The target is a VRR-NUC domain-containing protein from the Parcubacteria group.

Target sequence, possibly a single domain of the protein: MEKDYGWSRGEESEEKVCQVLEELKTEGKIKNFGRNLKFYQEDLSGRDVLITTNNDKVIWLQIKSSLNPIEKEKYRRKGIHYLGGVREKTPEEIKKEILGFLATEKQKN

Starting nanobody, numbered sequentially along the chain: QVQLVESGGGLVQPGGSLRLSCAASRSLSDFAAMGWYRQAPGKERESVASHVKGIPPRYADSVKGRFTISRDNAKNTVYLQMNSLKPEDTAVYYCTTLDLSTMFDSWGQGTQVTVSS

Folding the sequences together gives this model.
């Protein structure tokens, strides 16, 4: 495709994660997910994707193609789930990490 | 799927105040985001104030410090408190919500605000 609707260099990693999220949605493991919430706020402070859980909780993801441990801890302190190193991960590894985030948020109830 | 009904618009003098209301047909907890947009004649619709779940409210620079978005969960109502109104605030104001489950937006019919001496 000569031009992609997602023009940023990080868009490939977001697409990879969103394909996994679509599978999780079809499997009933999440209620839905969304990106490009910029129509409501331009600055989402490292919140790339919103996941709606089956118990109507919200999980925010920061998606990075590479892994940065300092950045991971920064977003953890903000309550944002960091999904880094996406370029090097299989869909199965991404799915396992997201399921782990879901389990963590369920336990906080 | 959700109905949004705005009210509270009207004619007000410069420096005056209005509070817009947006009554939702469902619980506000069903929304990932809520917001107010406005559109003046011959201009594009612009974001005025928004609240994305888990993030502090955001305001357009032109209204920051003068407008406040808030909510009453018991009444399923979102508010826009507008203080120190100026003629350039004259517009139709629209309430919008983003459904947590579907990620589709809904829009109200709009309410006219006119600031004129």
């Amino acid at each position: 495709m000569e031009k992609d609707y997602g023009w940023s260099r990080g868009e490939e990693s977001e697409e990879k994660v969103c394909q996994v999220l679509e599978e999780l949605k079809t499997e009933g493991k999440i209620k839905n997910f969304g990106r490009n919430l910029k129509f409501y706020q331009e600055d989402l402070s490292g919140r790339d994707v919103l996941i709606t859980t089956n118990n109507d909780k919200v999980i925010w993801l920061q998606i990075k193609s590479s892994l940065n441990p300092i950045e991971k801890e920064k977003y953890r302190r903000k309550g944002i789930h960091y999904l880094g190193g996406v370029r090097e991960k299989t869909p199965e590894e991404i799915k396992k990490e997201i399921l782990g985030f879901l389990a963590t948020e369920k336990q906080k109830n | 799927q959700v109905q949004l009904v705005e009210s509270g618009g009207g004619l007000v003098q410069p420096g005056g105040s209005l509070r817009l209301s947006c009554a939702a047909s469902r619980s506000l907890s069903d929304f990932a985001a809520m917001g107010w947009y406005r559109q003046a004649p011959g201009k594009e619709r612009e974001s005025v104030a928004s609240h994305v779940k888990g993030i502090p409210p955001r305001y357009a620079d032109s209204v920051k410090g003068r407008f406040t978005i808030s909510r009453d969960n018991a009444k399923n109502t979102v508010y826009l408190q507008m203080n120190s109104l100026k003629p350039e605030d004259t517009a139709v104001y629209y309430c919008t919500t983003l459904d947590l489950s579907t990620m589709f937006d809904s829009w109200g019919q709009g309410t006219q605000v006119t600031v004129s001496s």

Every structure and binding outcome here comes from prediction, and nothing has been measured.

## Variant 1: position 54

The first substitution is glycine 54 to lysine, in the nanobody's CDR2. Predicted affinity is essentially unchanged. Neither the starting design nor the variant takes up a reliable position on the target, so there are no contacts to compare. The starting design remains the reference, the best so far and the basis for the next variant.

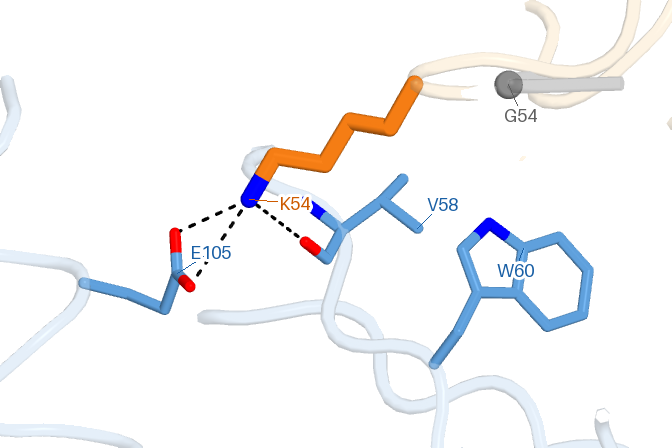
Glycine 54 to lysine with target Val58, Trp60 and Glu105, showing the old side chain in gray, the new one in orange and target residues in blue. Throughout, dashed lines are the polar contacts of just the one model drawn; the text counts only contacts that most of the models share.

## Variant 2: position 58

Changing arginine 58 to valine, also in CDR2, leaves predicted affinity about where it was. The small, branched valine rests against target Gln41, whereas the arginine has no dependable placement in the starting model. That contact brings no clear benefit, and the substitution is not kept.

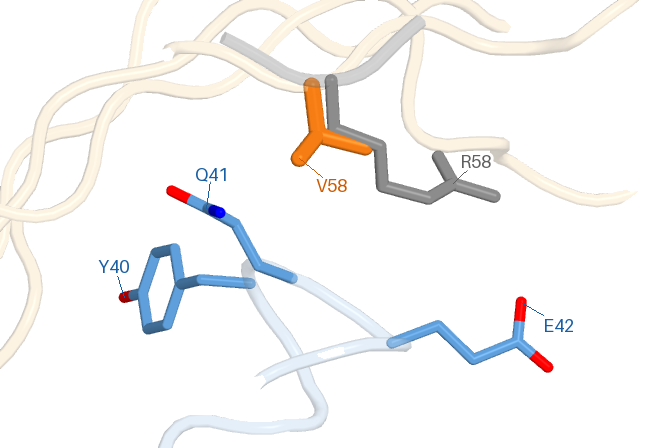
Arginine 58 to valine, with target Tyr40, Gln41 and Glu42.

## Variant 3: positions 53 and 55

Two CDR2 substitutions come together, lysine 53 to arginine and isoleucine 55 to threonine. Predicted affinity is higher. Where the starting design has no defined contacts, the nanobody's Arg53 now hydrogen bonds to the backbone of target Asp56 and lies against target Val58, while its Thr55 touches target Arg47 and Trp60.

Arginine keeps lysine's charge but offers a broader set of hydrogen bond donors, and threonine is smaller and more polar than isoleucine. Either could help the loop settle, and their contributions cannot be separated. Both are carried forward in the new reference.

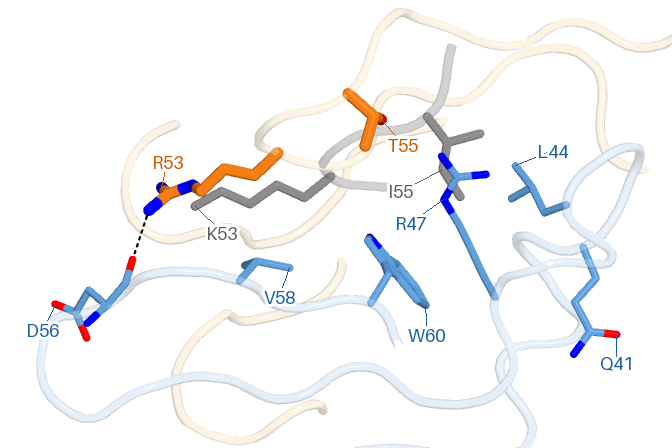
Lysine 53 to arginine and isoleucine 55 to threonine, with target Arg47, Asp56, Val58 and Trp60.

## Variant 4: position 101

In CDR3, serine 101 to asparagine gives lower predicted affinity. The reference's serine makes a backbone hydrogen bond with target Asn32, but the variant cannot be placed reliably. Asparagine has the same backbone groups, so its larger side chain may be disturbing the local fit. Serine stays.

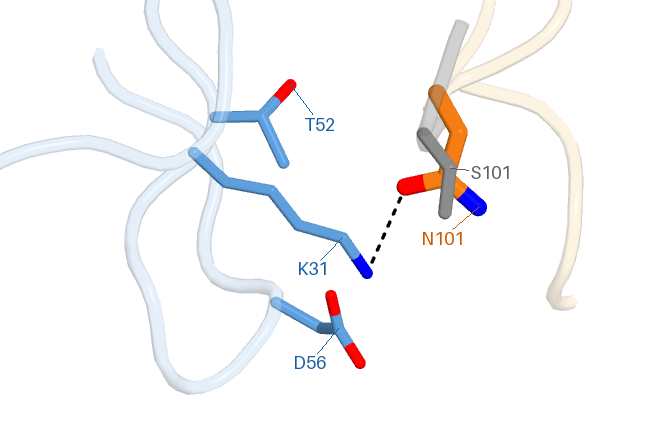
Serine 101 to asparagine, with target Lys31, Thr52 and Asp56.

## Variant 5: positions 58 and 98

This variant combines arginine 58 to asparagine in CDR2 with leucine 98 to valine in CDR3. Its predicted affinity is lower. In the reference, Arg58 forms a salt bridge with target Asp43, despite the nearby positive charge of target Arg47, and Leu98 sits against target Leu37 and Tyr40.

Asparagine removes the charge, valine shortens the hydrophobic reach, and the binding mode becomes uncertain. Either substitution or both could be responsible, and neither is kept.

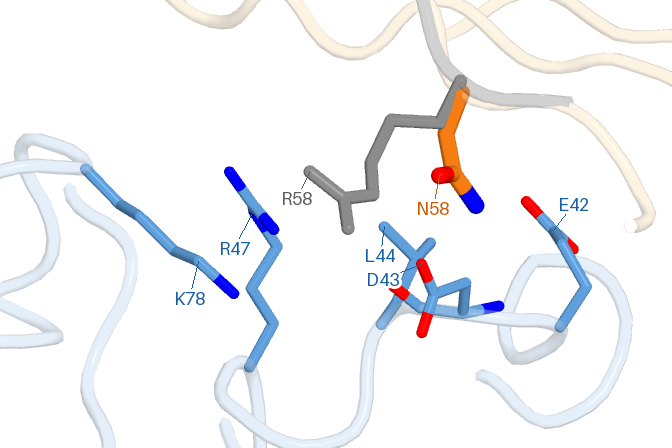
Arginine 58 to asparagine, overlaid on the reference pose, with target Asp43, Leu44 and Arg47.

## Variant 6: position 101

With serine 101 to threonine, predicted affinity is lower than the reference's. The model no longer settles on an arrangement, leaving the backbone hydrogen bond to target Asn32 unconfirmed. Threonine keeps the hydroxyl and adds only a methyl group. Together with the asparagine result, this suggests little tolerance for extra bulk here, and serine is retained.

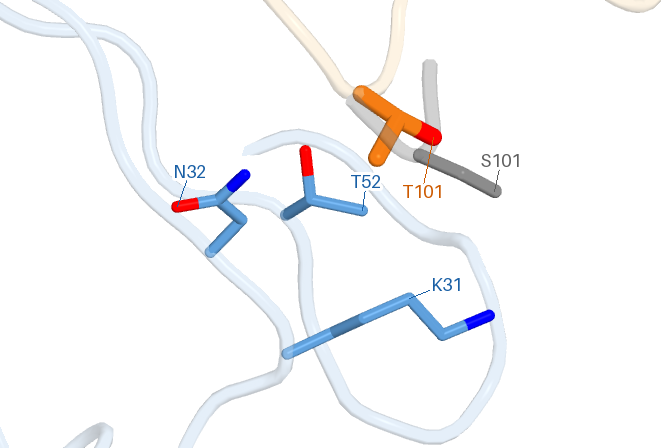
Serine 101 to threonine, with target Lys31, Asn32 and Thr52.

## Variant 7: position 58

Arginine 58 to tyrosine yields lower predicted affinity. A neutral ring cannot reproduce the arginine's salt bridge to target Asp43, and no trustworthy complex emerges to show a replacement contact. Relief from the like charge of target Arg47 apparently does not compensate. Arginine seems to matter now that the nanobody has a defined position, although valine made no difference in the starting design. The reference stands.

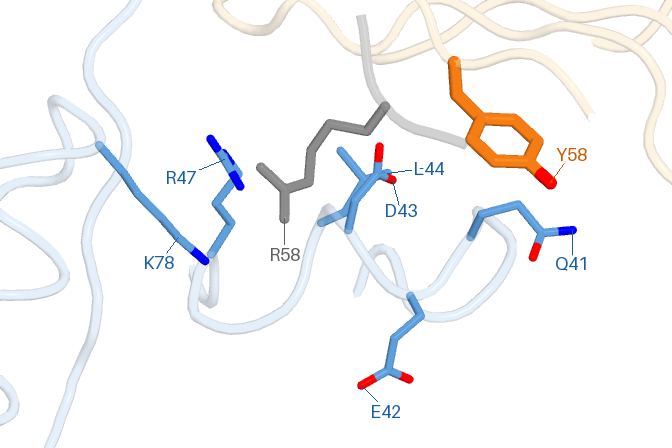
Arginine 58 to tyrosine, with target Asp43, Leu44, Arg47 and Lys78.

## Variant 8: position 53

For arginine 53 to glycine, predicted affinity is lower. Glycine removes the side chain that reaches the backbone of target Asp56 and covers target Val58, and it makes CDR2 more flexible. The variant's position on the target is unresolved, which fits a role for Arg53 in holding the loop down. Arginine is kept.

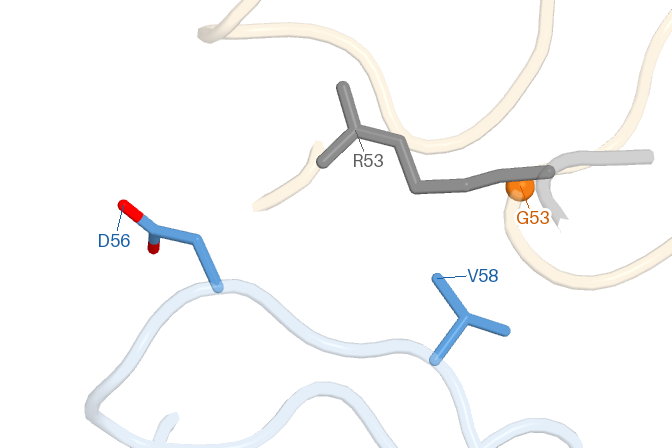
Arginine 53 to glycine, with target Asp56 and Val58.

## Variant 9: position 100

Leucine 100 to tyrosine, in CDR3, gives higher predicted affinity. The leucine touches target Thr52 and Asp56 and makes a backbone hydrogen bond with Thr52. Tyrosine preserves all of this, extends the packing to target Lys31 and Thr53, and adds hydrogen bonds to the backbone of target Thr53 and Lys57.

The site seems to suit a ring that covers more strand surface and ends in a hydroxyl able to meet exposed backbone groups. This variant becomes the reference.

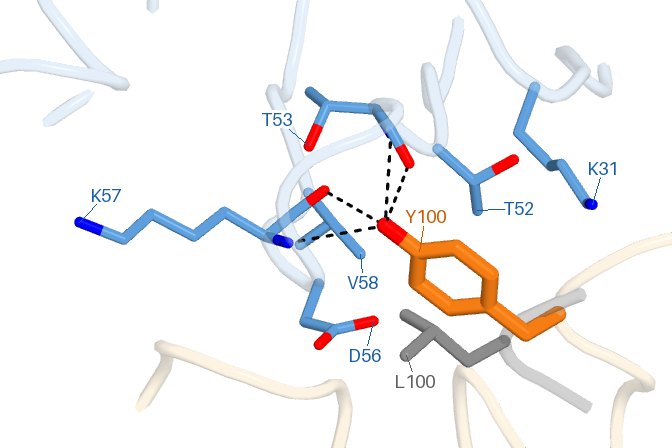
Leucine 100 to tyrosine, with target Lys31, Thr52, Thr53, Asp56 and Lys57.

## Variant 10: position 98

Predicted affinity is much lower with leucine 98 to glycine. The leucine leans on target Leu37, whereas glycine makes no lasting contact, and the nanobody moves on the target. Its Val52 now meets target Leu44 and its Tyr100 meets target Leu50, but Tyr100 loses its contact with target Lys31 and its backbone hydrogen bond with target Thr52. The nanobody's Tyr37 also loses a hydrogen bond to the backbone of target Phe39.

Leu98 may therefore help position the rest of CDR3, and it stays.

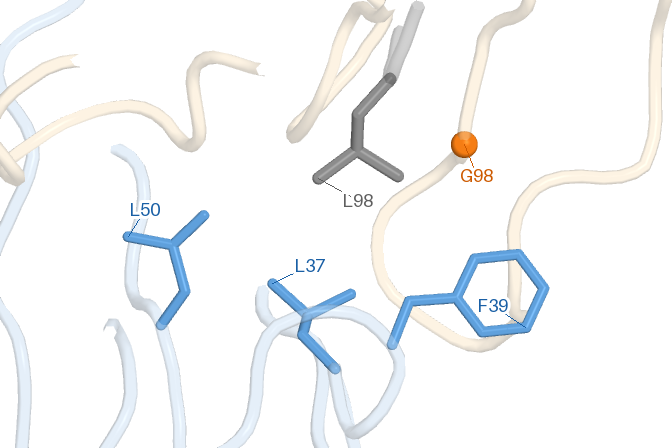
Leucine 98 to glycine, with target Leu37, Phe39 and Leu50.

## Variant 11: position 98

Here the substitution is leucine 98 to tryptophan, and predicted affinity is far lower. The leucine's contact with target Leu37 gives way to a poorly defined complex. Since both removing the side chain and enlarging it are costly, the position probably needs a particular size and shape as well as hydrophobicity. The reference is unchanged.

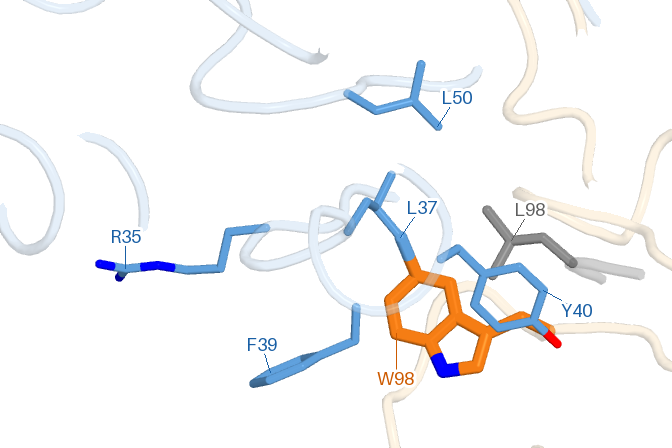
Leucine 98 to tryptophan, with target Leu37, Phe39, Tyr40 and Leu50.

## Variant 12: positions 53 and 100

Pairing arginine 53 to glutamine with tyrosine 100 to glutamate results in much lower predicted affinity. In the reference, both residues engage the area around target Asp56, Arg53 by bonding to its backbone and Tyr100 by lying across it and its neighbours.

Glutamine is shorter than arginine and neutral, while glutamate discards the ring and could bring a negative charge close to that aspartate. With both changed and no reliable binding mode, the loss cannot be assigned to either. Both are discarded.

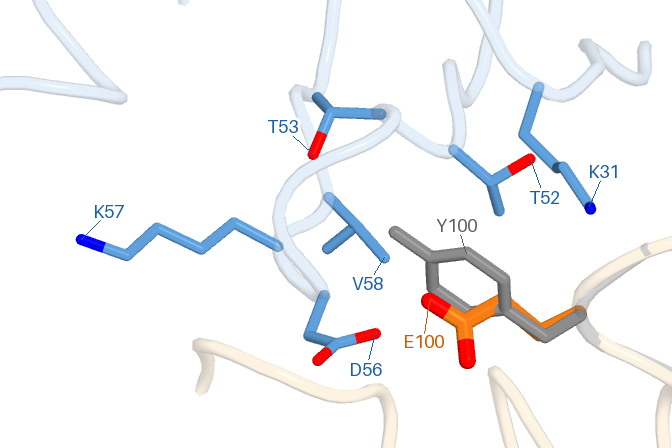
Tyrosine 100 to glutamate, overlaid on the reference pose, with target Lys31, Thr52, Asp56 and Lys57.

## Variant 13: position 97

Threonine 97 to isoleucine, at the base of CDR3, leaves predicted affinity far lower. The threonine has no persistent contact with the target, yet the variant finds no clear placement. Contacts do not explain this, though an effect on the loop's shape is possible. Threonine remains.

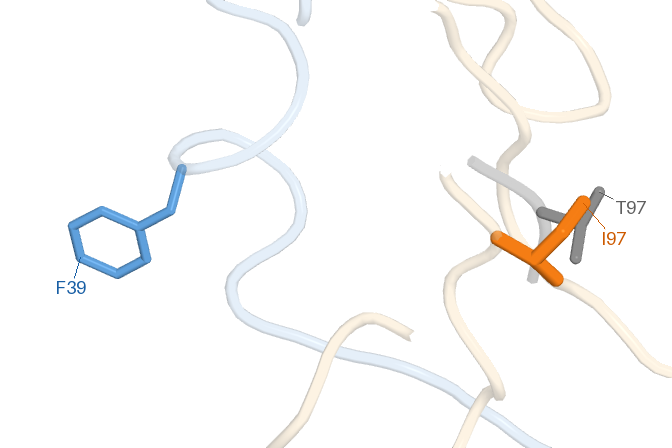
Threonine 97 to isoleucine, with target Phe39.

## Variant 14: position 53

When the substitution is arginine 53 to isoleucine, predicted affinity is much lower. Isoleucine could in principle lie against target Val58, but its side chain cannot hydrogen bond to the backbone of target Asp56, and the complex becomes uncertain. As with glycine, the result points to a need for arginine's reach and polar tip. The substitution is dropped.

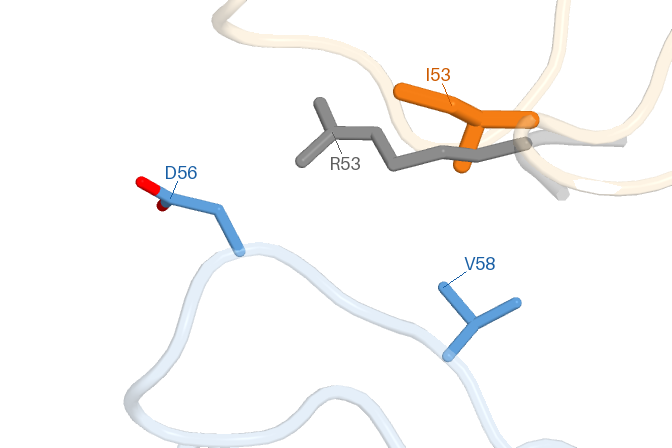
Arginine 53 to isoleucine, overlaid on the reference pose, with target Asp56 and Val58.

## Variant 15: position 59

Tyrosine 59 to glutamine, at the end of CDR2, has far lower predicted affinity. The tyrosine only grazes target Glu42, while the glutamine variant has no dependable orientation. So light a contact does not account for the loss, and the ring may instead support the nanobody's own structure. Tyrosine is retained.

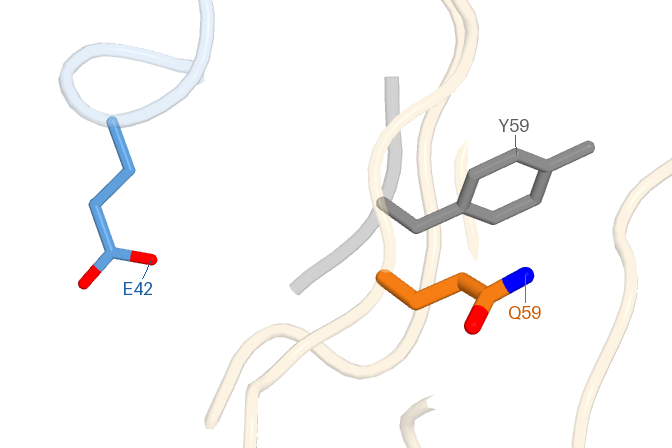
Tyrosine 59 to glutamine, with target Glu42.

## Variant 16: position 58

With arginine 58 to lysine, predicted affinity is much lower. In the current reference the arginine rests against target Asp43, without the earlier salt bridge, and is still near target Arg47. Lysine keeps the charge but does not sustain a defined complex. Positive charge alone thus seems insufficient, and arginine's length or flat guanidinium group may matter. Arg58 stays.

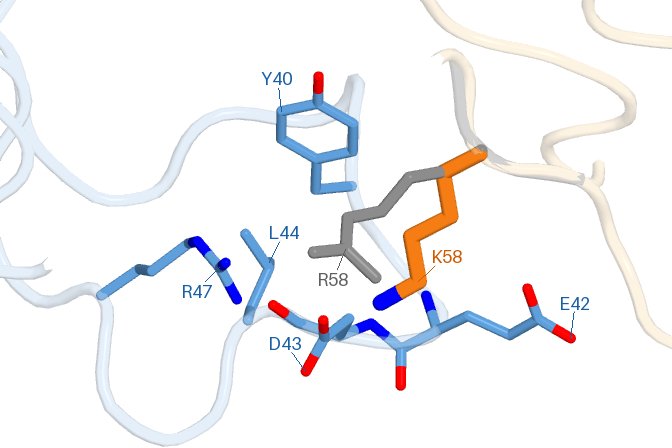
Arginine 58 to lysine, overlaid on the reference pose, with target Glu42, Asp43 and Arg47.

## Variant 17: position 55

Threonine 55 to phenylalanine, in CDR2, gives much higher predicted affinity. The threonine only brushes target Trp60, whereas the phenylalanine lies against both Trp60 and Gly79. A large nonpolar ring plausibly suits the broad face of a tryptophan and the space beside a glycine.

Other contacts adjust too. The nanobody's Tyr100 gains target Val58 but stops packing against target Thr53, and its Met103 gains target Gly34. Its Tyr37 loses the hydrogen bond to the backbone of target Phe39, and its Arg58 comes near the like charge of target Lys78. The gains appear to outweigh these costs, and this variant is the new reference.

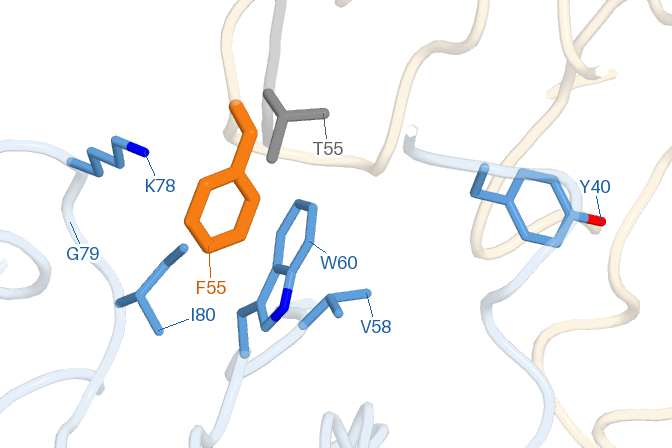
Threonine 55 to phenylalanine, with target Val58, Trp60, Lys78 and Gly79.

## Variant 18: position 98

Predicted affinity is far lower for leucine 98 to alanine. In this reference the leucine makes only marginal contact with target Leu50, yet trimming it to a methyl group leaves the complex unresolved. Direct contact explains little of this. Along with glycine and tryptophan, the result suggests that leucine's size helps shape CDR3, and it is kept.

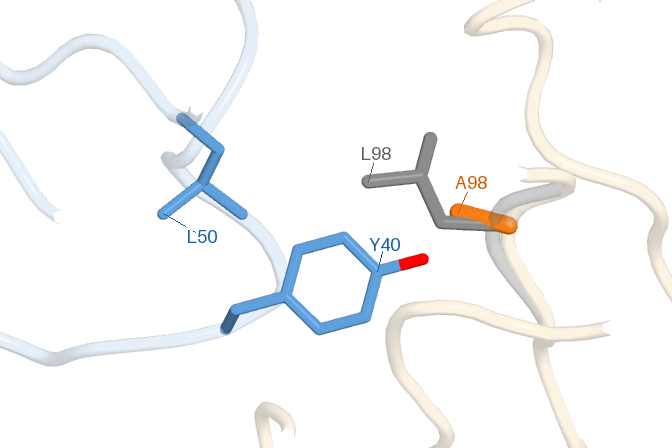
Leucine 98 to alanine, overlaid on the reference pose, with target Tyr40 and Leu50.

## Variant 19: position 100

Tyrosine 100 to arginine gives lower predicted affinity. Arginine keeps the backbone hydrogen bond with target Thr52, still touches Thr52 and Asp56, and forms a salt bridge with Asp56. However, it gives up the tyrosine's packing against target Lys31, Lys57 and Val58, and its hydrogen bonds to the backbone of target Thr53, Asp56 and Lys57.

It also places a positive charge near target Lys31, and the nanobody's Arg53 loses its bond to the Asp56 backbone. The salt bridge seems a poor exchange for the tyrosine's fit, and the reference stands.

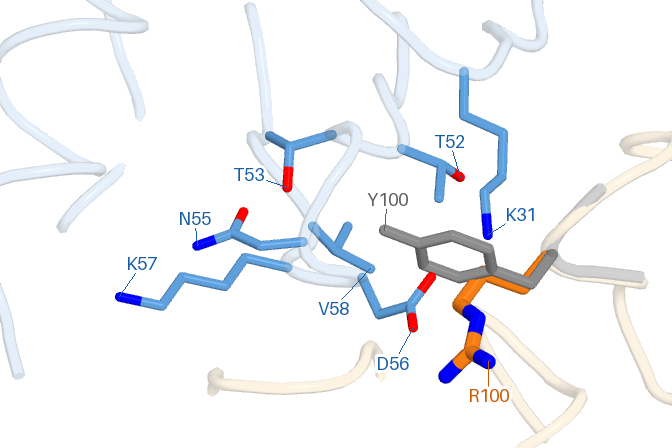
Tyrosine 100 to arginine, with target Lys31, Thr52, Asp56, Lys57 and Val58.

## The resulting design

The best design overall is variant 17, which differs from the start by lysine 53 to arginine, isoleucine 55 to phenylalanine and leucine 100 to tyrosine. Its predicted affinity is much higher than the starting design's, and its modelled interface is well defined.

Final sequence: QVQLVESGGGLVQPGGSLRLSCAASRSLSDFAAMGWYRQAPGKERESVASHVRGFPPRYADSVKGRFTISRDNAKNTVYLQMNSLKPEDTAVYYCTTLDYSTMFDSWGQGTQVTVSS

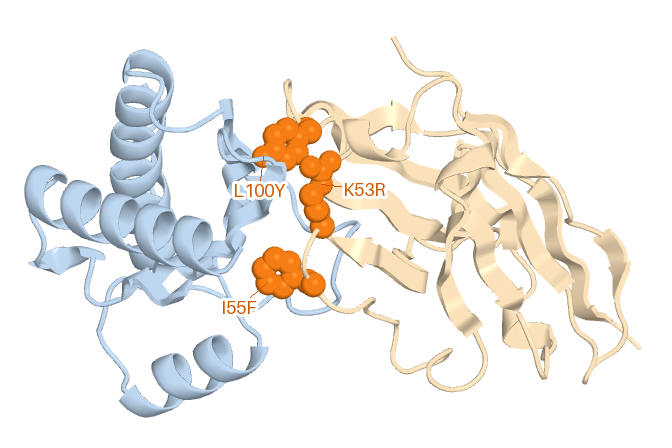
The whole final complex, with the target in pale blue, the nanobody in pale orange and the side chains that differ from the start as orange spheres.

## What the predictions favor

The predictions favor a binder that covers the target's strands with nonpolar surface and hydrogen bonds to their exposed backbone. In CDR2, position 55 does best with an aromatic ring against target Trp60 and Gly79, while the nanobody's Val52 meets target Leu50 and Trp60. Position 53 favors arginine, long enough to cross target Val58 and bond to the Asp56 backbone.

In CDR3, position 100 favors tyrosine, which combines a ring with a hydrogen bonding tip in the area from target Thr52 to Val58. The nanobody's Ser101 and Thr102 make backbone hydrogen bonds with target Asn32, and position 101 does best kept small. Met103, though never varied, supplies a flexible hydrophobic side chain across target Asn32, Phe33, Gly34, Leu50 and Thr52.

The predictions disfavor glycine or isoleucine at 53, extra bulk at 101, and trading the ring at 100 for a salt bridge. They also argue against shrinking or greatly enlarging Leu98, and for keeping Arg58, Tyr59 and Thr97. These residues make little direct contact, yet the replacements tried in a well-placed nanobody all lower predicted affinity, even lysine for arginine.